Interviewer: What is the target here, and what binds it? The target sequence, which may be only one domain of the protein, comes first, then the starting antibody.
Target: MELPINQPPLRLTKRGVEFSVMRNNQSIACVMKIEALQQFFWLEPSAADQRILRCFLDGRARIFAVAERKTPICSDNSILLTAKDFRRH
Starting VH and VL: VH: QVQLQESGPGLVAPSQSLSITCTVSGFSHTSNADNWVRQPPGKGLEWLGMILSDGYEGYNSALKSRLSISKDNSKSQVFLKMNSLHTDDTARYYCAREEPPVIEYWGQGTTLTVSS VL: DIVLTQSPASLSASVGETVTITCRASGNVGNRFAWYQQKQGKSPQLLVYSADELADGVPSRFSGSGSGTQYSLKINSLQPEDFGSYYCQHFYDFPRTFGGGTKLEIK

Backbone model:
Amino acid sequence: MELPINQPPLRLTKRGVEFSVMRNNQSIACVMKIEALQQFFWLEPSAADQRILRCFLDGRARIFAVAERKTPICSDNSILLTAKDFRRH
Amino acid sequence: QVQLQESGPGLVAPSQSLSITCTVSGFSHTSNADNWVRQPPGKGLEWLGMILSDGYEGYNSALKSRLSISKDNSKSQVFLKMNSLHTDDTARYYCAREEPPVIEYWGQGTTLTVSS
Amino acid sequence: DIVLTQSPASLSASVGETVTITCRASGNVGNRFAWYQQKQGKSPQLLVYSADELADGVPSRFSGSGSGTQYSLKINSLQPEDFGSYYCQHFYDFPRTFGGGTKLEIK
């Protein structure tokens, strides 16, 4: 039996949206700053928690791609995604 | 390269409805939204609204009771509808693609004249 | 709604001069702020995003600055191709809004 949701739960904290990526069978903790969601994913500044998490989920393909770029080879540290990580230049 | 082209009726009578189509070609490698902006003759730019690739919509507060934005992804088209037209709605209407954090690609615009 | 008050509404300058256009927001918009150039008869084109980042292909004589509620676009050593209209816009909240525009004319 396969569960409808296969991903770790997302958590919204004061640091931002907490999530994980898998690398070499290791779970690497990541935090997406709210400011990055506002700038690059159309999040309004007074959004309720459910809206914030929906915004993250709608943009997750790009967010995960950016997170994977920041964890290239041998990092055990948590990864912080900021607005800078989504800039074109 | 993303390209946008607007097409609309050109001339419409007051109290009628406007429908303008934006046809988008080219591929975006990032999340995006399509915006509608108008410019009355000799005047500035006015944001009308937007639709995200996932269907989320946002509208100009003063105009939202008269506006509707929709899209047909299979045809790569975005639609602007505006009801209850006034002569003040005479303007050049642009569609524009936002690739965050800003609007980067603009169509050439299409002129709407609202006149009896 | 956040209102952007752009000044001056028009300005005349000569080639070679330096000019500054300002935009005041009615609320804090941070770096969610851009400048556009519109030449006569053409669509707007992005000049500056994130308050101070130049778009691709924009000459370095353009610069943006500001934060919070006060923003400026500076054009050093004006060239003939710089005459036209300039608009600020914010991306902080919905609705997005534009400033009223500045028409830059050759003296």

Designer: The target is a DUF1488 family protein from unclassified Caballeronia. The binder is an antibody Fv. Every structure and every statement about binding here comes from computational prediction, not from measurement. Residues are counted sequentially along each chain, so the numbers are not those of a standard antibody scheme. Binder residues carry the prefix H: or L:, and residues without a prefix belong to the target.

Interviewer: Where on the target does the antibody sit?

Designer: On helix residues running from Glu35 to Phe40 and from Arg51 to Arg62, plus the loops at 41 to 45 and 87 to 89. Trp42 is the centrepiece. In the starting model, H:Ser31, H:Ala33, H:Met50, H:Leu52, H:Glu98, H:Pro100 and L:Phe94 all lie against it. Around it are several arginines, the acids Glu44 and Asp58, and Pro45, which meets L:Tyr92 and L:Asp93. The best design so far is called the parent, and each mutant is compared with it.

Interviewer: Start with L:F94D, in CDR-L3. What does the phenylalanine do?

Designer: It lies against Trp42 and Glu44. The mutant is predicted to bind more weakly, so the parent stays. The model cannot place the new aspartate reliably. A likely reason is that a small, charged side chain cannot replace the aromatic contact with Trp42.

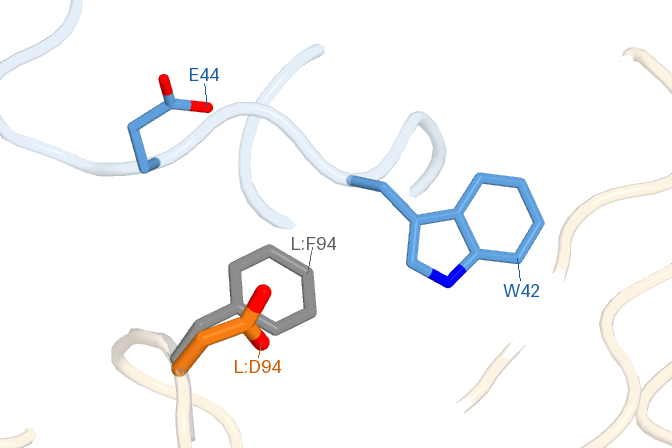
Close-up of L:F94D with target residues Trp42 and Glu44 in blue, the old side chain gray and the new one orange, the variant laid onto the earlier pose. In every panel, a dashed line is a polar contact in that particular model; a bond that most other predictions lack is treated as absent in the text.

Interviewer: Next, H:L52V in CDR-H2, which trims one greasy side chain to a shorter one.

Designer: H:Leu52 sits against Trp42. With valine, the antibody is predicted to bind more tightly, and this mutant becomes the parent. H:Val52 still covers Trp42, so the contact list does not explain the gain. The smaller side chain may simply fit better in this version of the loop.

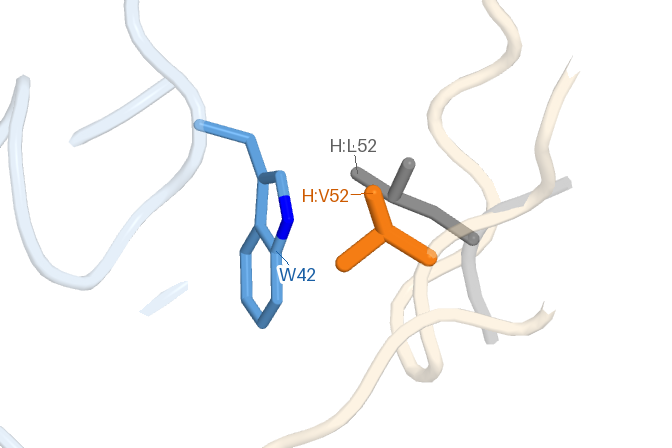
Close-up of H:L52V with target residue Trp42.

Interviewer: Now a pair, H:Y56W + H:P100S, in CDR-H2 and CDR-H3.

Designer: H:Tyr56 rests on Arg51, while H:Pro100 covers Phe40 and Trp42. The pair is predicted to bind more tightly and is carried forward. The whole pose shifts. H:Trp56 now reaches Glu44 as well as Arg51, and H:Ser100 only grazes Trp42, Arg62 and Arg88. H:Ser31 and H:Ser53 both meet Asp58, the latter by a hydrogen bond, and H:Asp54 forms a salt bridge with Arg51. In exchange, H:Met50 and L:Phe94 leave Trp42. The new polar and charged contacts may outweigh that loss, but neither mutation can be credited alone.

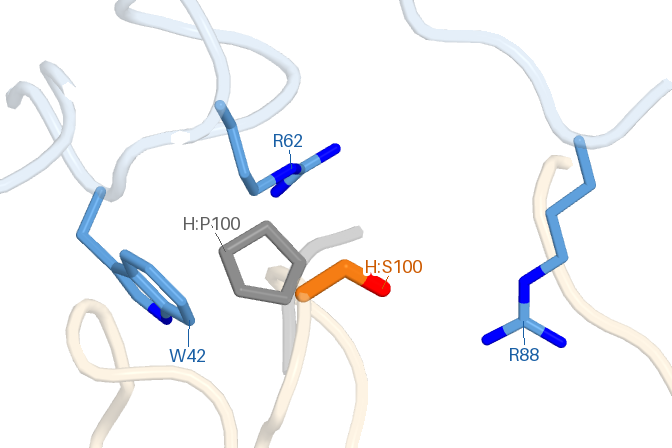
Close-up of H:P100S with target residues Trp42, Arg62 and Arg88, the old binder laid onto the new pose.

Interviewer: Then H:E98S, in CDR-H3. That glutamate has a job, doesn't it?

Designer: It does: it both hydrogen-bonds to Trp42 and lies against it. Even so, the serine mutant is predicted to bind more tightly and becomes the parent. H:Ser98 keeps the packing without the hydrogen bond, and H:Met50 and L:Phe94 return to Trp42. Contacts from H:Ser31 to Asp58, H:Pro101 to Trp42 and L:Tyr92 to Pro45 drop out. Perhaps a charged side chain pays too much for being pressed against an aromatic ring, a cost that serine avoids.

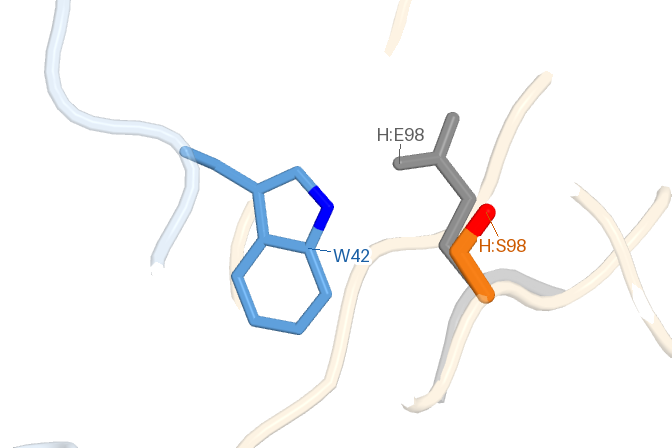
Close-up of H:E98S with target residue Trp42.

Interviewer: H:V52L puts leucine back at position 52, now on this newer parent.

Designer: H:Val52 lies against Trp42, and so does H:Leu52. The mutant is predicted to bind more weakly and is dropped. H:Trp56 loses its hydrogen bond and packing with Glu44, and H:Asp54 trades its salt bridge with Arg51 for one with Arg54. The extra bulk may disturb these neighbors, though H:Ser31 gains a hydrogen bond to Asp58 and H:Pro101 regains Trp42.

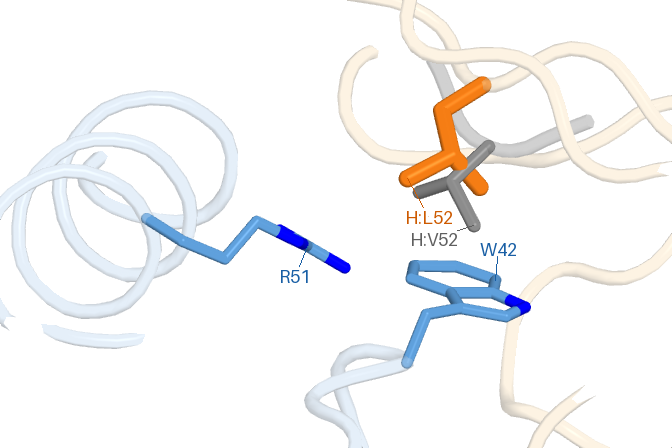
Close-up of H:V52L with target residues Trp42 and Arg51.

Interviewer: What about H:N32Y + H:W56Y, one mutation in CDR-H1 and one in CDR-H2?

Designer: H:Asn32 only skims Trp42. H:Trp56 hydrogen-bonds to Glu44 and packs against both Glu44 and Arg51. This mutant is predicted to bind much more weakly, so the parent stands. H:Tyr56 keeps the packing but not the hydrogen bond, H:Tyr32 touches Trp42 as lightly as asparagine did, and L:Phe94 slips off Trp42. H:Ser31 gains contact with Asp58, including a hydrogen bond, and H:Asp54 gains packing on Arg54. These changes are too modest to explain so large a drop.

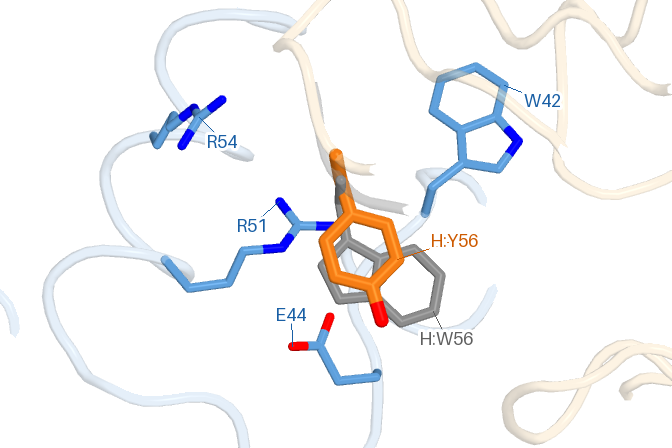
Close-up of H:W56Y with target residues Trp42, Glu44, Arg51 and Arg54.

Interviewer: A bigger step: H:S31R + H:A33Y + H:S53R + H:S100Y. All four side chains grow.

Designer: In the parent, H:Ser31 brushes a cluster from Phe41 to Arg62, H:Ala33 lies against Trp42, H:Ser53 hydrogen-bonds to Asp58, and H:Ser100 lightly meets Trp42. The mutant is predicted to bind much more weakly and is not kept. None of the four new side chains can be placed reliably. Their combined bulk is the likely problem, but this mutant cannot say which one matters most.

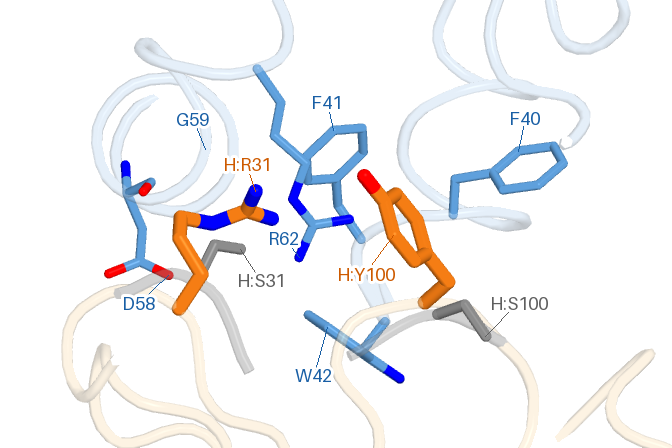
Close-up of H:S31R and H:S100Y with target residues Phe40, Phe41, Trp42, Asp58, Gly59 and Arg62, the variant laid onto the earlier pose.

Interviewer: H:S31N + H:D54M + L:E53G + L:F94I touches both chains. What is at stake?

Designer: Two salt bridges, H:Asp54 with Arg51 and L:Glu53 with Arg87, plus L:Phe94's packing on Trp42 and Glu44 and H:Ser31's light contacts. The mutant is predicted to bind much more weakly, and the parent remains. H:Asn31 rests on Phe41 and H:Met54 on Trp42 and Cys55, but L:Gly53 and L:Ile94 hold nothing steadily. The hydrogen bonds from H:Ser53 to Asp58 and from H:Trp56 to Glu44 also go. Removing two acids that face arginines probably hurts, although the four effects cannot be separated.

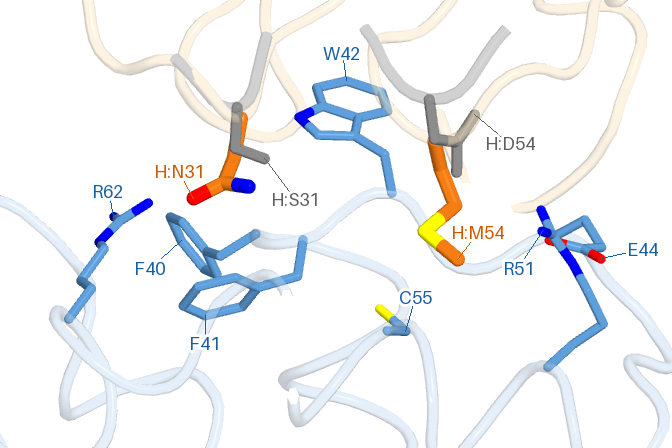
Close-up of H:D54M and H:S31N with target residues Phe40, Phe41, Trp42, Glu44, Arg51, Cys55 and Arg62, the old binder laid onto the new pose.

Interviewer: H:S31R now comes alone. Could arginine pair with Asp58?

Designer: The serine only brushes Phe41, Trp42, Asp58, Gly59 and Arg62. The arginine mutant is predicted to bind much more weakly, so it is set aside. H:Arg31 lies on Phe41 and shows no salt bridge with Asp58, while H:Ser53 loses its hydrogen bond to Asp58. L:Tyr49 also leaves Arg88. A long, positively charged side chain is probably a poor fit so close to Arg62.

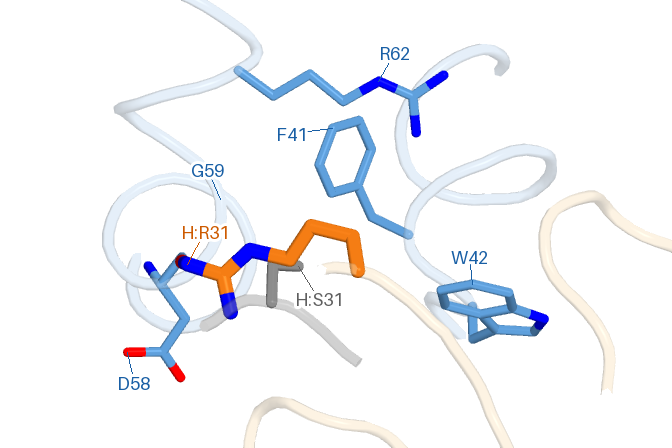
Close-up of H:S31R with target residues Phe41, Trp42, Asp58, Gly59 and Arg62.

Interviewer: L:D93F, in CDR-L3, offers a large aromatic ring to Pro45.

Designer: The aspartate touches Pro45 only lightly. The mutant is predicted to bind more weakly, and the parent is unchanged. L:Phe93 does pack more fully against Pro45, so the contacts do not explain the result. More contact at one spot is no guarantee of a better prediction.

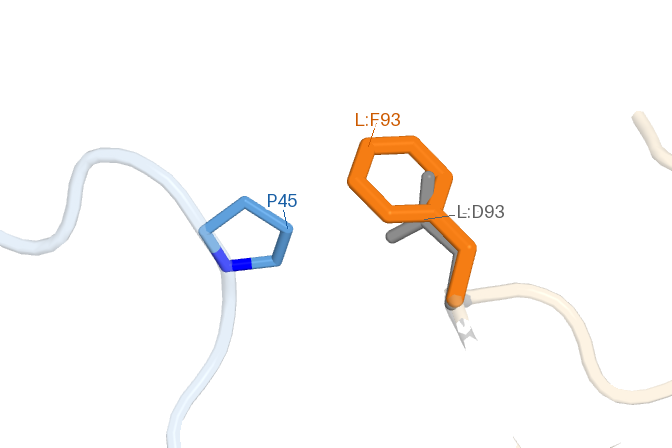
Close-up of L:D93F with target residue Pro45.

Interviewer: Now H:N32Y + H:V52L + H:W56Y + H:V102P. Three of these have appeared before; the proline in CDR-H3 is new.

Designer: H:Asn32 grazes Trp42, H:Val52 covers it, H:Trp56 holds Glu44 and Arg51, and H:Val102 touches nothing steadily. Together, the four are predicted to bind more tightly, and this mutant is the new parent. H:Tyr56 keeps both the hydrogen bond to Glu44 and the packing, H:Leu52 stays on Trp42, and H:Pro102 skims Trp42 and Arg88. H:Ser31 gains a hydrogen bond to Asp58, and H:Glu99 gains packing on Arg62 and a backbone hydrogen bond to Trp42. The salt bridge from H:Asp54 to Arg51 is lost, as is packing on Trp42 by H:Ser98 and L:Phe94. An acid meeting Arg62 is a plausible source of the gain, but no single mutation can claim it.

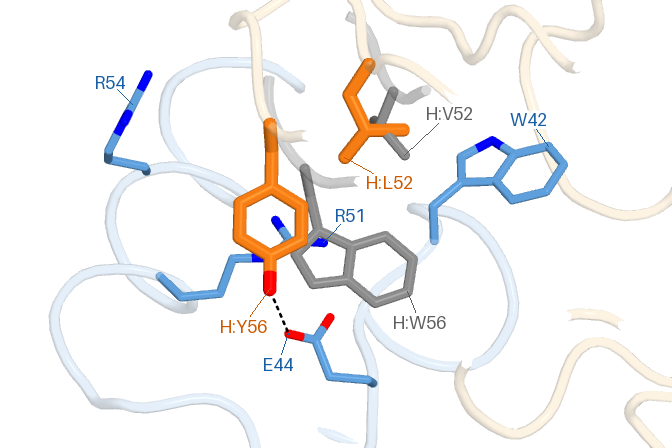
Close-up of H:W56Y and H:V52L with target residues Trp42, Glu44, Arg51 and Arg54.

Interviewer: On that parent, H:S100Y + L:Y49H + L:Y92V + L:D93S.

Designer: H:Ser100 packs on Phe40 and makes a backbone hydrogen bond to Arg88. L:Tyr49 rests on Arg88, and L:Tyr92 and L:Asp93 lie on Pro45. The mutant is predicted to bind more weakly and goes no further. H:Tyr100 covers Phe40, Arg62 and Arg88, but H:Glu99 loses its salt bridge with Arg62. L:His49 has no lasting contact, and L:Val92 meets Pro45 only faintly. The large tyrosine may crowd H:Glu99 away from Arg62, though the light-chain changes could matter too.

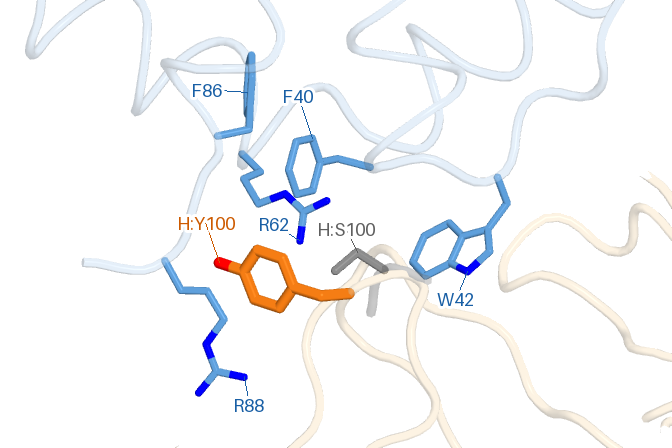
Close-up of H:S100Y with target residues Phe40, Trp42, Arg62, Phe86 and Arg88.

Interviewer: H:S31L + H:Y32V makes CDR-H1 greasier. What does the parent have there?

Designer: H:Ser31 hydrogen-bonds to Asp58, and H:Tyr32 lightly touches Trp42. The pair is predicted to bind more weakly, leaving the parent in place. H:Leu31 packs on Phe41, Asp58 and Gly59, H:Val32 reaches nothing steadily, and H:Glu99 loses its contacts with Trp42 and Arg62. Leucine's side chain cannot hydrogen-bond to Asp58, which is probably part of the cost.

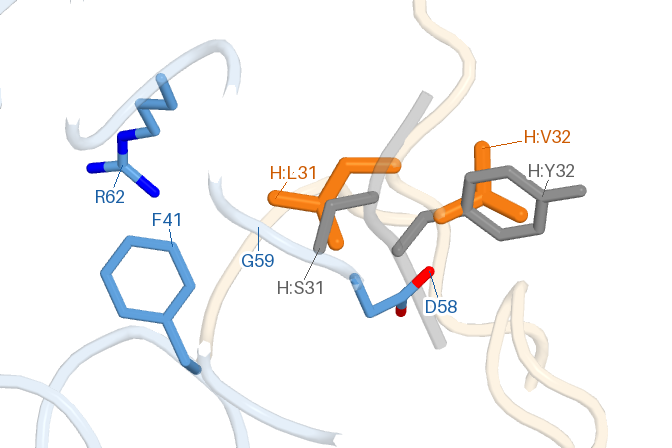
Close-up of H:S31L and H:Y32V with target residues Phe41, Asp58, Gly59 and Arg62.

Interviewer: H:L52F + H:D54I + H:S98P + L:Y92W?

Designer: H:Leu52 covers Trp42, H:Ser98 grazes it, and L:Tyr92 lies on Pro45. H:Asp54 packs beside Asp58 despite their like charges. The mutant is predicted to bind much more weakly and is rejected. None of the new side chains has a reliable position, so the contacts cannot show which change does the damage. Removing the like charge beside Asp58 does not rescue this combination.

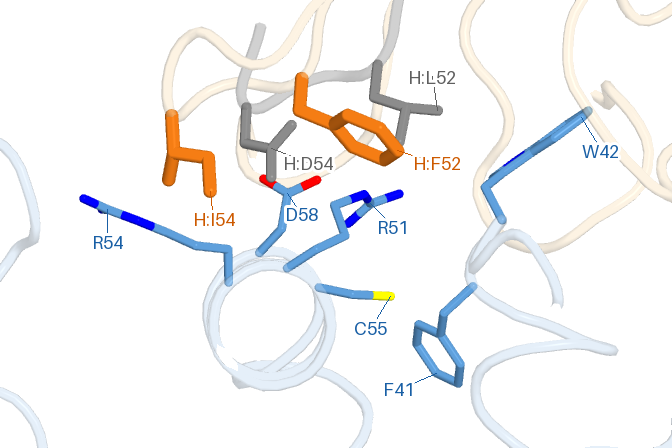
Close-up of H:D54I and H:L52F with target residues Phe41, Trp42, Arg51, Arg54, Cys55 and Asp58.

Interviewer: L:F94D again, but on the current parent. Has the setting changed?

Designer: Yes. Here L:Phe94 packs on Glu44 alone, no longer on Trp42. The mutant is predicted to bind about as tightly as the parent, which is retained. L:Asp94 makes no steady contact. H:Asp54 regains its salt bridge with Arg51, while H:Tyr56 loses its hydrogen bond to Glu44. With no aromatic contact to Trp42 at stake, the phenylalanine probably has less to lose.

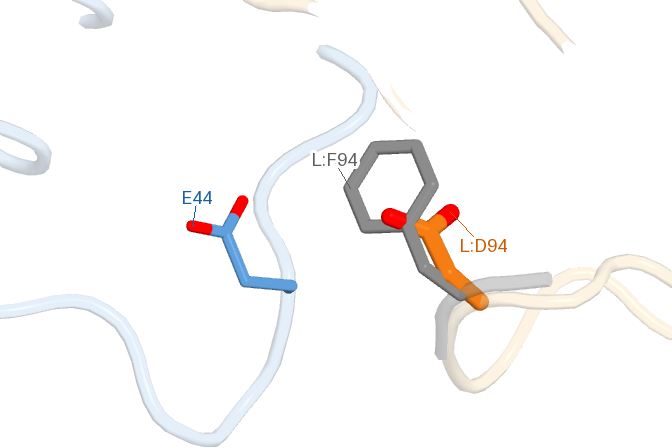
Close-up of L:F94D with target residue Glu44.

Interviewer: H:P102W + L:N31L + L:Y92W + L:F94Y brings in several large side chains.

Designer: H:Pro102 skims Trp42 and Arg88, L:Asn31 hydrogen-bonds to Gln39, L:Tyr92 lies on Pro45, and L:Phe94 on Glu44. The mutant is predicted to bind more weakly, so the parent holds. H:Trp102 packs on Phe40, L:Trp92 keeps Pro45, and L:Tyr94 adds a hydrogen bond to the backbone of Trp42. But L:Leu31 loses Gln39, and H:Glu99 loses its packing on Arg62. Swapping a polar side chain for a greasy one beside Gln39 may contribute.

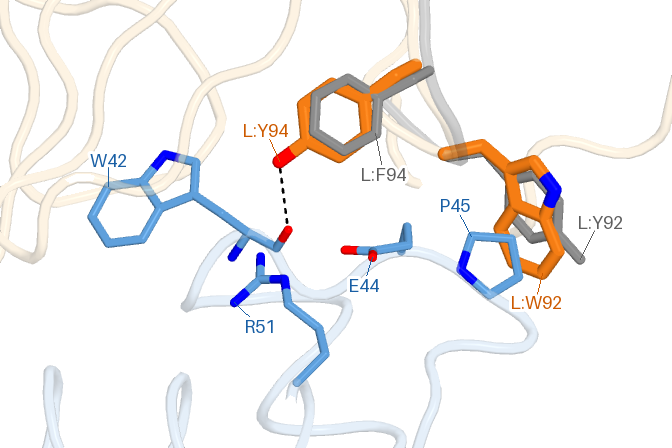
Close-up of L:Y92W and L:F94Y with target residues Trp42, Glu44, Pro45 and Arg51.

Interviewer: And H:E104M + L:R32K? The lysine keeps the positive charge.

Designer: H:Glu104 lightly touches Arg88. L:Arg32 hydrogen-bonds to Gln38 and to the backbone of Glu35, and packs on Gln39. The mutant is predicted to bind much more weakly and is discarded. L:Lys32 forms a salt bridge with Glu35 and packs on Gln38 and Gln39, and H:Met104 rests on Arg88, but L:Asn31 loses its hydrogen bond to Gln39. Lysine's charge probably does not make up for arginine's hydrogen bonds, though H:E104M may share the blame.

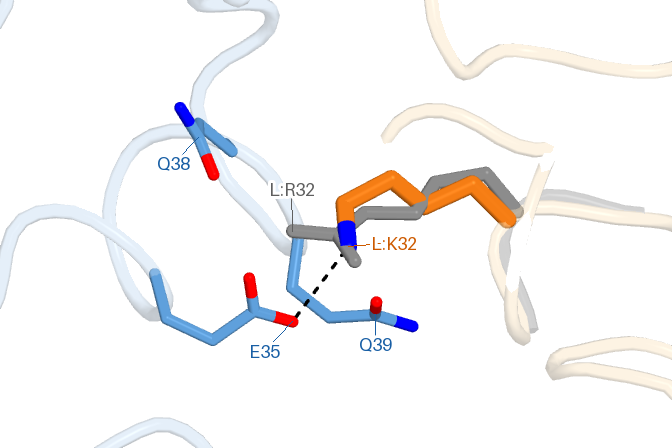
Close-up of L:R32K with target residues Glu35, Gln38 and Gln39.

Interviewer: L:F94H puts a smaller, more polar ring at position 94.

Designer: L:Phe94 still packs on Glu44. The mutant is predicted to bind about as tightly as the parent, which therefore stays. L:His94 has no steady contact. L:Arg96 picks up packing on Trp42, while H:Pro101 loses a backbone hydrogen bond to Arg88. That trade may roughly balance.

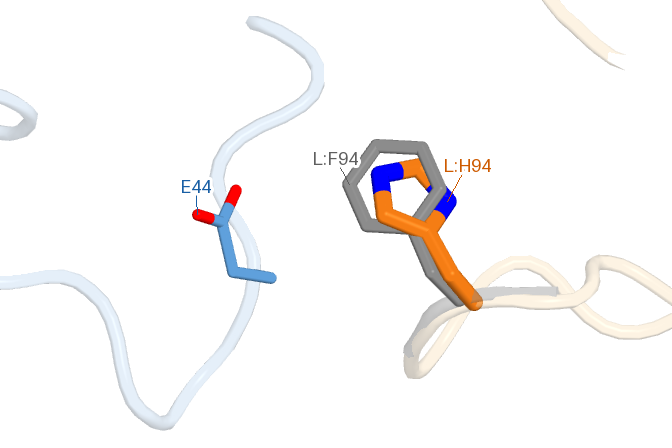
Close-up of L:F94H with target residue Glu44.

Interviewer: So which design finishes best?

Designer: The mutant that brought in H:V102P together with H:N32Y, H:V52L and H:W56Y. It is predicted to bind far more tightly than the starting antibody. Positions H:52 and H:56 end where they began, as leucine and tyrosine, so the net changes are H:N32Y, H:E98S, H:P100S and H:V102P.
Final VH and VL: VH: QVQLQESGPGLVAPSQSLSITCTVSGFSHTSYADNWVRQPPGKGLEWLGMILSDGYEGYNSALKSRLSISKDNSKSQVFLKMNSLHTDDTARYYCARSESPPIEYWGQGTTLTVSS VL: DIVLTQSPASLSASVGETVTITCRASGNVGNRFAWYQQKQGKSPQLLVYSADELADGVPSRFSGSGSGTQYSLKINSLQPEDFGSYYCQHFYDFPRTFGGGTKLEIK

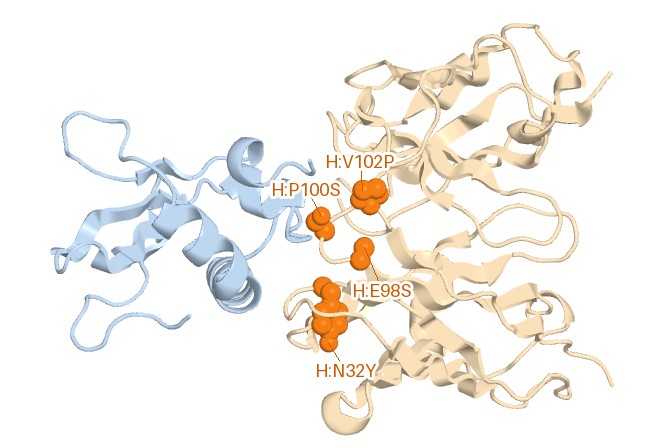
The whole final complex, target pale blue and binder pale orange, with the side chains that differ from the start as orange spheres.

Interviewer: What, then, does this target want from a binder?

Designer: The predictions favor a compact, mostly uncharged cover over Trp42, built from H:Ala33, H:Met50, H:Leu52 and H:Pro101. Leucine and valine both work at H:52, depending on the neighbors. At H:98, serine is preferred to glutamate, the clearest case against pressing a charge onto that ring.

Around Trp42, polarity and charge should match the target. Small, polar H:Ser31 and H:Ser53 suit Asp58; arginine at H:31 is predicted to be very costly even alone. H:Glu99 suits Arg62, and mutants that disturb this contact tend to be predicted weaker, though always alongside other changes. H:Tyr56 can serve both Glu44 and Arg51. On the light chain, L:Asn31 and L:Arg32 suit the Glu35 to Gln39 stretch, and L:Tyr92 and L:Asp93 suit Pro45; of these, only L:Asp93 was tested alone.

Position L:94 is tolerant once its side chain no longer leans on Trp42. What the predictions warn against is bulk or positive charge at H:31, and probably a large side chain at H:100, where tyrosine appears only in weaker combinations. They also warn against judging a mutation apart from its background: H:N32Y, H:V52L and H:W56Y appear in weaker mutants, yet all three are in the best design.